Antibody variants against a Rhodobacterales sigma 54 modulation protein

The target is the sigma 54 modulation protein / S30EA ribosomal protein from Rhodobacterales, possibly a single domain of it: MQIQVNTDNFIHGDERVIEVAKAAVLNDLGHMDERLTRIEVHLKDQNAEKHGPDHILCTIEARPRGMDPMSAHHGAADIQAALKGSAKKLRTRLSSVFEKASAHR

The starting binder is an antibody Fv: VH: EVQLVQSGAEVKKPGSSVKVSCKASGGSFVINRYSWVRQAPGQGLEWMGVIHPILDLTDYAQKFQGRVTITADESTSTAYMELSSLRSEDTAVYYCARIVYLKSYPILAYWGQGTLVTVSS VL: NFMLTQPHSVSESPGKTVTISCTRSSGMIRLSSVQWYQQRPGSAPTTVIYRNDERPSGVPDRFSGSIDSSSNSASLTISGLKTEDEADYYCQSHEESTGNMVFGGGTKLTVL

This is the structural model for those sequences.
């Protein structure tokens, strides 16, 4: 799978952030690699729009082979927590979808 | 040239704890995951858990939840596994293994030499 | 939550071909890739197959892996058997919902 990391103007997408994002994706989705083509990670700092303790929003979109894209999102106080939460939610969703698709074949 | 060097064999009494170390060399320590796998005498491989140092994330097999603690020290490139409340059935060789992504898929690519932990009274 | 079942032992003569099976108890085997590990006596395991049928660098091409979705199983095939192939072999896969690793019970290969 290919992994693309996108950040907004308020988050510096330096080497460390890119490494953490790729690590989070591979941690939860690596075992599904044969069924996935592309992963897009979007990190946004919501403090520019609204204040709150969970101001970092991570959205991860997966593109399964032969299926429509699907995504999950997670808000947290820091980038690492937002990444981990979003990746875990997406794993759960993909696992359920793949299991249901296999049951109808 | 990846190497995983584990601490030496240990003899422990029931009810005590053991902490096994795994020093990694070669490649980046923090971006890789490290699993612990044990093997009782004459038995198969049993996955215990994993640490991902850069994420500060651990996961444990349900069988060991509450008894195992896996940690990492980035400054020494060393992973640790601590098993508490030892019983005789915890007698095993304990391996650390480094997870590498080959074509994005996680495999246990590099293994330490193993550490024999013997639990006896 | 699933089990990977392997035969306890297999044996074959040098130069012949052996196949070691790995059957998954629940969920589809093709939804997570299967790895194979070789463990010689007194040594740590080494990877001989990953992602069902890929060989790491340095593994001879007489080692091959396959998946059979109809029997929900994976197979390790070793052709041109050599005495140094005598070892324990473990299949391994991942639980889809957690990504946790699951090992098969292991197969002792004897080369006579």
């Amino acid at each position: 799978m290919q992994i693309q990391v996108n950040t907004d103007n308020f988050i510096h997408g330096d080497e460390r952030v890119i490494e953490v994002a790729k690590a989070a994706v591979l941690n939860d989705l690596g075992h599904m690699d044969e069924r996935l083509t592309r992963i897009e990670v979007h990190l946004k700092d919501q403090n520019a729009e609204k204040h709150g303790p969970d101001h970092i929003l991570c959205t991860i979109e997966a593109r399964p082979r032969g299926m429509d894209p699907m995504s999950a999102h997670h808000g947290a106080a820091d980038i690492q927590a937002a990444l981990k939460g979003s990746a875990k939610k997406l794993r759960t969703r993909l696992s359920s979808v793949f299991e249901k698709a296999s049951a109808h074949r | 040239e990846v190497q995983l060097v584990q601490s030496g064999a240990e003899v422990k009494k029931p009810g005590s704890s053991v902490k096994v170390s795994c020093k990694a060399s070669g490649g980046s320590f923090v971006i890789n995951r490290y699993s612990w796998v044990r093997q009782a005498p004459g038995q198969g491989l049993e996955w215990m858990g994993v640490i991902h140092p850069i994420l500060d994330l651990t996961d444990y097999a349900q069988k060991f939840q509450g008894r195992v603690t896996i940690t990492a020290d980035e400054s020494t490139s060393t992973a640790y596994m601590e098993l508490s409340s030892l019983r005789s059935e915890d007698t095993a060789v304990y391996y650390c293994a480094r997870i590498v992504y080959l074509k994005s898929y996680p495999i246990l690519a590099y293994w330490g030499q193993g550490t024999l932990v013997t639990v006896s009274s | 939550n699933f089990m990977l079942t392997q035969p306890h032992s297999v044996s074959e003569s040098p130069g012949k071909t052996v196949t070691i099976s790995c059957t998954r108890s629940s969920g589809m085997i093709r939804l997570s890739s299967v790895q194979w590990y070789q463990q010689r006596p007194g040594s740590a395991p080494t990877t001989v197959i990953y992602r069902n049928d890929e060989r790491p660098s340095g593994v001879p091409d007489r080692f091959s892996g396959s998946i059979d979705s109809s029997s929900n199983s994976a197979s390790l095939t070793i052709s041109g058997l050599k005495t140094e192939d005598e070892a324990d072999y473990y299949c391994q896969s991942h639980e889809e919902s957690t990504g946790n690793m699951v090992f098969g019970g292991g197969t002792k290969l004897t080369v006579l």

The site is mostly helical. It includes a target stretch from R16 to R35, with hydrophobic V20, A23, A24 and L26 followed by acidic D33 and E34, and another from Q80 to S102. Binder residues are marked VH or VL, and numbering is sequential along each chain. No experimental data support the structures or binding outcomes here; both are predictions.

What happens when the starting design receives VH S104G + VL L31I, in CDR-H3 and CDR-L1?

Prediction: The pair is predicted to bind more weakly. Originally VH S104 rests against target D33, and VL L31 touches target R35 and makes a backbone hydrogen bond to it. The variant cannot be placed reliably on the target, and neither replacement can be blamed alone.

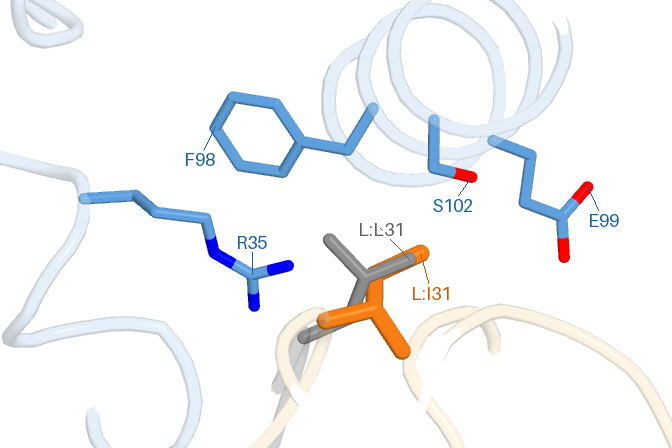
VL L31I near target R35, F98, E99 and S102, with the old side chain gray, the new one orange and the target's residues blue. Only one of the repeated predictions is pictured each time, with dashes for its possible hydrogen bonds; some don't hold up in repeat predictions, and the text doesn't count them.

How does VH L55Q in CDR-H2 fare?

Prediction: Weaker binding is expected than for the start. The leucine lies against target A24, N27 and K84, with backbone hydrogen bonds to Q80 and K84. Polar glutamine probably suits this partly nonpolar surface less well, although its own contacts are uncertain.

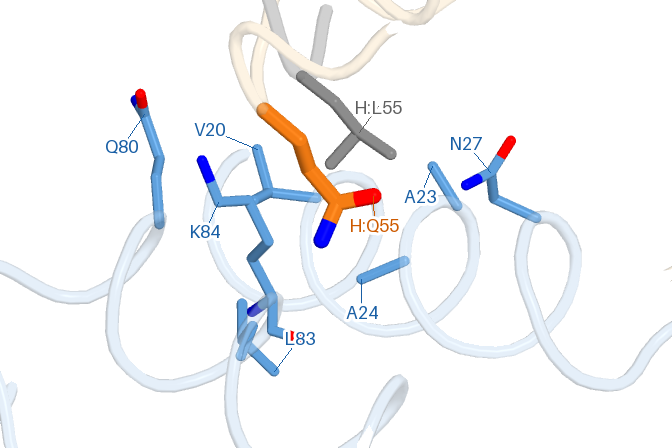
VH L55Q among target A24, N27, Q80, K84 and their neighbours.

What do two lysines do, as VH Y105K + VL S33K?

Prediction: This design is predicted to bind more weakly than the start. There, VH Y105 in CDR-H3 meets target H31, and VL S33 in CDR-L1 hydrogen-bonds to target E34. Lysines might seem a match for the nearby acids, but no dependable complex emerges to show what either does.

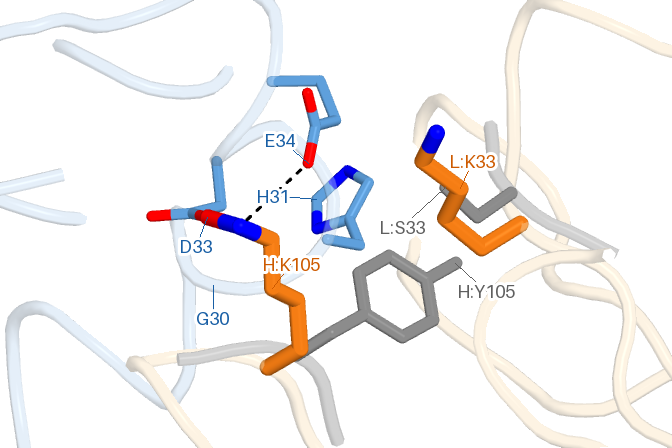
VH Y105K + VL S33K beside target G30, H31, D33 and E34.

What about VH Y105Q by itself?

Prediction: Modelled binding is weaker than for the start. Glutamine apparently does not make up for the tyrosine's contact with target H31, but the bound arrangement is too uncertain to say why.

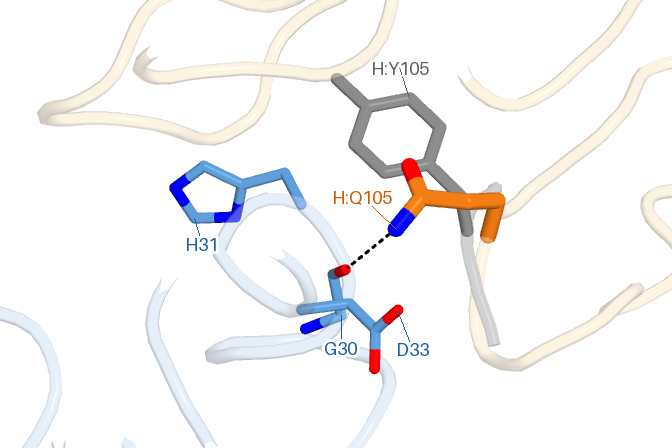
VH Y105Q with target G30, H31 and D33.

What is the effect of VH Y101I, also in CDR-H3?

Prediction: It is expected to bind more weakly, so the start remains the best design so far. The tyrosine leans on target L26. Isoleucine is hydrophobic but shorter and differently shaped, so it may miss that contact; there is no trustworthy structure to check.

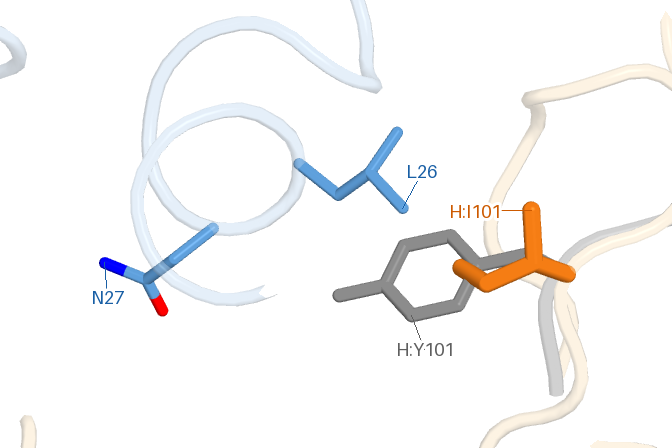
VH Y101I next to target L26 and N27.

How does the binder respond to VH R33T in CDR-H1?

Prediction: It is predicted to bind more tightly, and the replacement is carried forward. The arginine touches and hydrogen-bonds to target N27, whereas threonine makes no consistent target contact. Instead VH H52 gains a hydrogen bond to N27, and VL L31 reaches target S102. Removing a long, charged side chain may let the surrounding loops settle better.

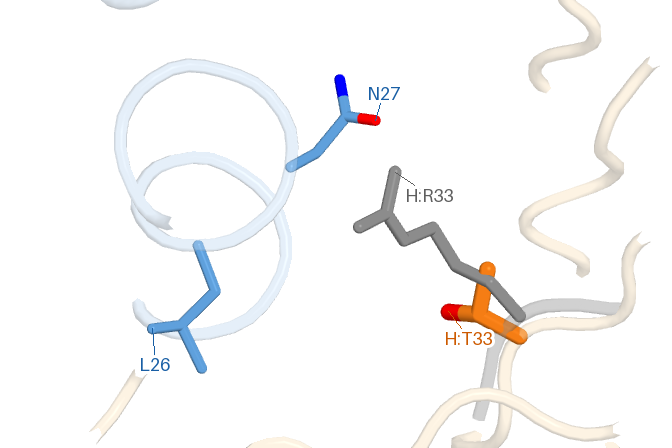
VH R33T near target L26 and N27.

With VH T33 in place, what does VL L31I do alone?

Prediction: Computed binding is about the same, and the leucine stays. The side chain's contact moves from target S102 to F98 and E99. VL R30 no longer lies close to the like-charged target R105, but VL N52 loses a hydrogen bond to target E34, and these changes may cancel. This points to VH S104G as the likelier liability in the first pair, although the background differs.

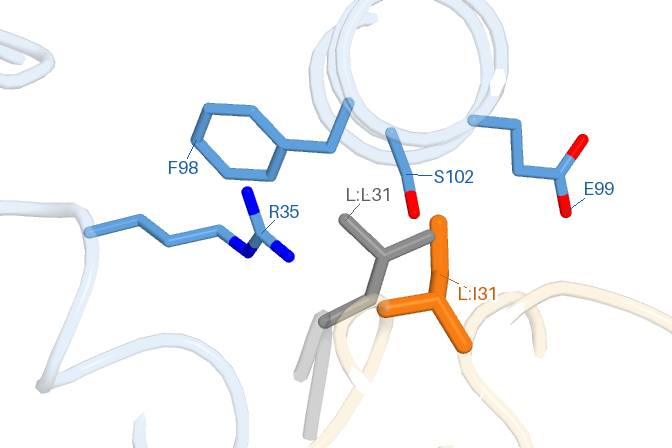
VL L31I with target R35, F98, E99 and S102.

What follows from VH V30W in CDR-H1?

Prediction: Binding is expected to be essentially unchanged, and the replacement is not kept. Valine only grazes target R16, while tryptophan lies against it, and VH I54 gains contact with target A23. Added contact does not by itself make a better design.

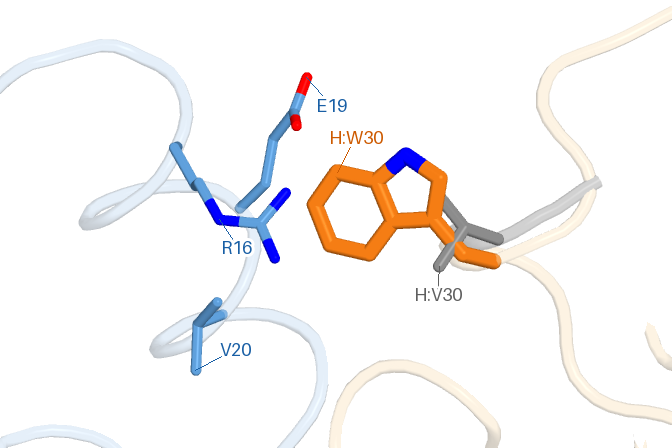
VH V30W beside target R16, E19 and V20.

What happens with VH K103L in CDR-H3?

Prediction: It is predicted to bind far more weakly than the best design so far, and no reliable complex results. The lysine only brushes target D33, too little contact to explain the loss. Its charge may complement the acidic patch from a distance, or it may support the loop's shape.

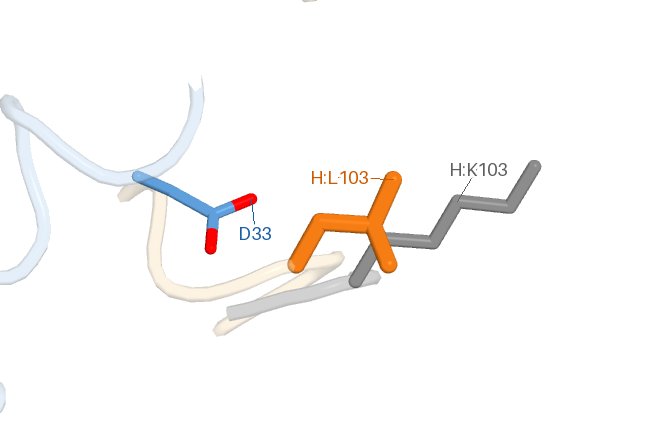
VH K103L and target D33.

How does VH H52L in CDR-H2 compare?

Prediction: Far tighter binding is predicted, and it joins VH R33T in the best design so far. Leucine gives up the histidine's hydrogen bond to target N27 but still touches that residue and adds A23. Nearby, target E19 trades VH I54 for VH I31, and VH L55 leaves target A23 and N27 while gaining contact with Q80. VL S97 also gains a backbone hydrogen bond to target S95. A nonpolar fit beside the alanine seems worth more than the lost bond.

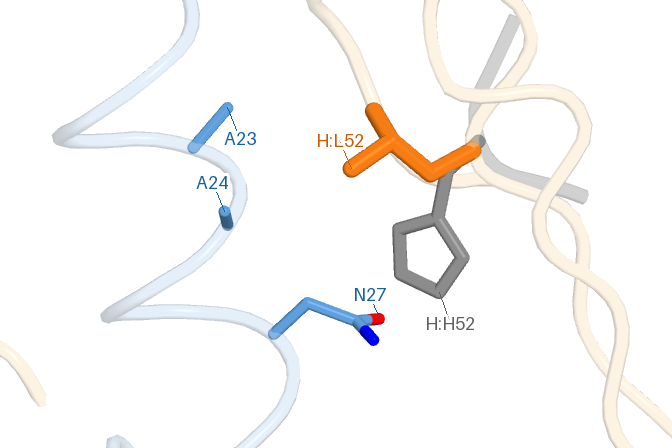
VH H52L with target A23, A24 and N27.

What does VH I54F do in the same loop?

Prediction: This design is expected to bind far more weakly than the best design so far. Isoleucine sits against target V20; phenylalanine retains that contact and adds R16 and Q80. The contacts do not explain the drop, though the larger ring may fit awkwardly.

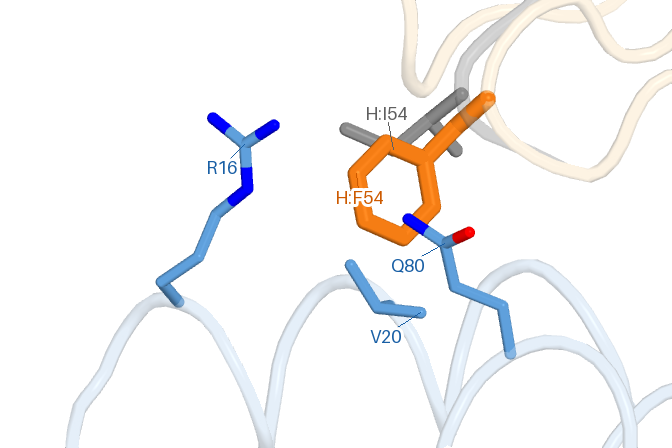
VH I54F among target R16, V20 and Q80.

And VH I54W + VL R30W, in CDR-H2 and CDR-L1?

Prediction: Modelled binding is far weaker, and neither replacement is kept. VH W54 touches target R16 as well as V20. VL W30 meets target S102, removing the arginine's like-charge approach to target R105. The result fits a dislike of large rings at VH 54, but the two effects cannot be separated.

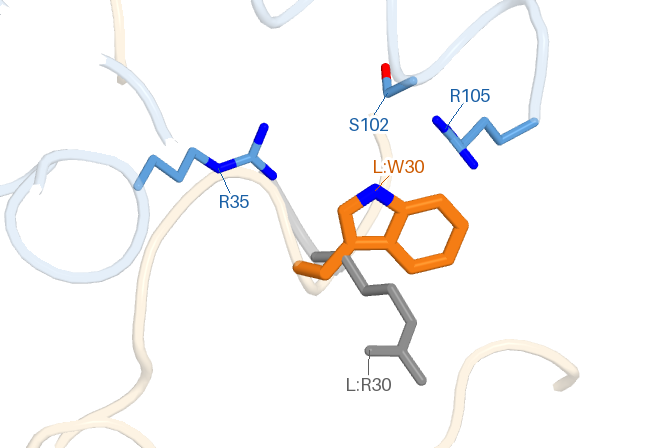
VL R30W near target R35, S102 and R105.

What comes of VL T98P in CDR-L3?

Prediction: It is predicted to bind far more weakly, so threonine stays. Proline touches target R91 without the threonine's backbone hydrogen bond to it, and VL S97 loses its backbone bonds to target R91 and S95. The rigid ring probably reshapes the loop. New contacts elsewhere, with target N27, E34 and R35, do not compensate.

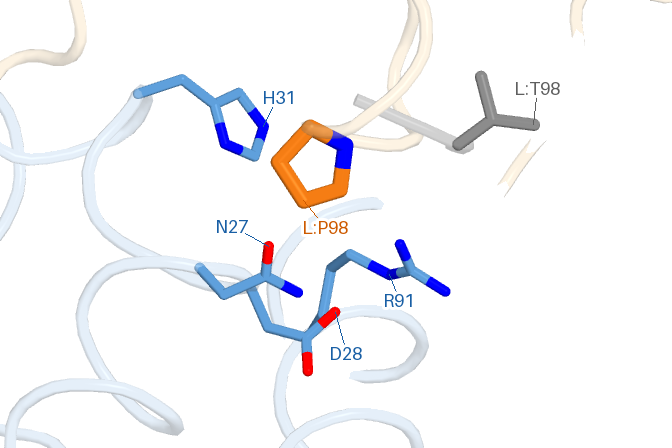
VL T98P with target N27, D28, H31 and R91, the old binder laid onto the new pose.

How does VH Y105T + VL E96L, in CDR-H3 and CDR-L3, fare?

Prediction: The pair is predicted to bind more tightly than the best design so far, and both are kept. VH T105 exchanges the tyrosine's contact with target H31 for a hydrogen bond to D33. VL L96 preserves the glutamate's backbone bond to target H31 and its contacts with M32 and S95, and adds E99. VL L31 gains target F98 and E99, and VL S32 gains H31, while the hydrogen bonds from VL S33 to target E34 and VL S97 to target S95 disappear. Leucine plausibly suits a place between methionine and glutamate better than another acid does, but neither replacement can take sole credit.

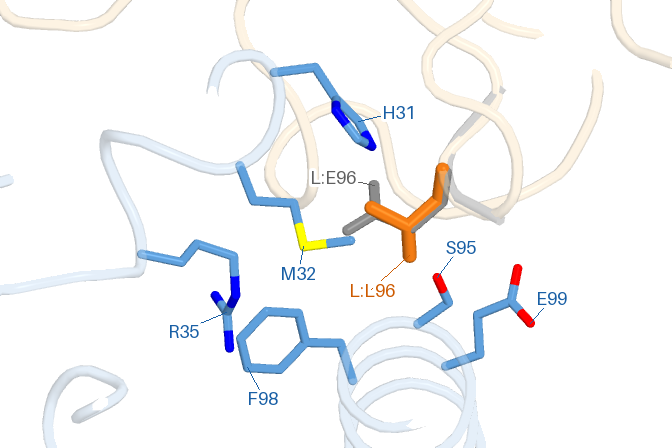
VL E96L among target H31, M32, S95, E99 and their neighbours.

What does VH V30S do in this background?

Prediction: Computed binding stays about level, and valine is retained. Serine turns a glancing contact with target R16 into a hydrogen bond. Together with the tryptophan result, this suggests a tolerant position at the edge of the interface.

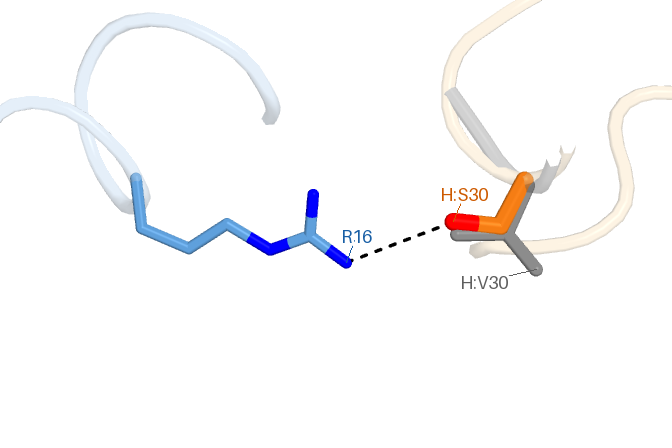
VH V30S beside target R16.

The best design overall carries VH R33T + VH H52L + VH Y105T + VL E96L. Its interface is modelled with confidence, and it is predicted to bind far more tightly than the start: VH: EVQLVQSGAEVKKPGSSVKVSCKASGGSFVINTYSWVRQAPGQGLEWMGVILPILDLTDYAQKFQGRVTITADESTSTAYMELSSLRSEDTAVYYCARIVYLKSTPILAYWGQGTLVTVSS VL: NFMLTQPHSVSESPGKTVTISCTRSSGMIRLSSVQWYQQRPGSAPTTVIYRNDERPSGVPDRFSGSIDSSSNSASLTISGLKTEDEADYYCQSHELSTGNMVFGGGTKLTVL

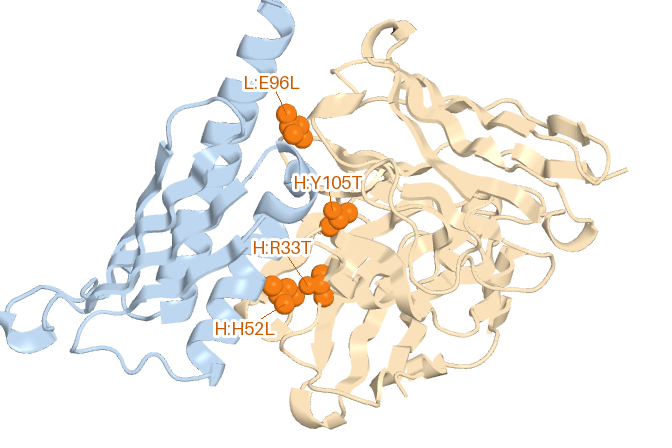
The whole final complex, with the target pale blue, the binder pale orange and the side chains that differ from the start as orange spheres.

What does this target want from a binder?

The predictions favor medium-sized aliphatic side chains against target V20, A23 and A24, supplied by VH I31, L52 and L55, with L52 the clearest single gain. They prefer threonine to arginine at VH 33, and tyrosine to isoleucine at VH 101, over target L26.

Around target D33 and E34, they favor polar and positive partners: hydrogen bonds from VH T105 and VL N52, a salt bridge from VL R51, and lysine retained at VH 103. VL L31 and L96 provide nonpolar cover around target M32, F98 and E99, although VL L96 and VH T105 are supported only as a pair. The backbone bonds from VL 96 to 98 to target H31 and R91 appear worth preserving.

The predictions disfavor large rings at VH 54, glutamine at VH 55 or 105, leucine at VH 103, proline at VL 98, paired lysines at VH 105 and VL 33, and probably glycine at VH 104. Extra contact at VH 30 brings no clear predicted benefit.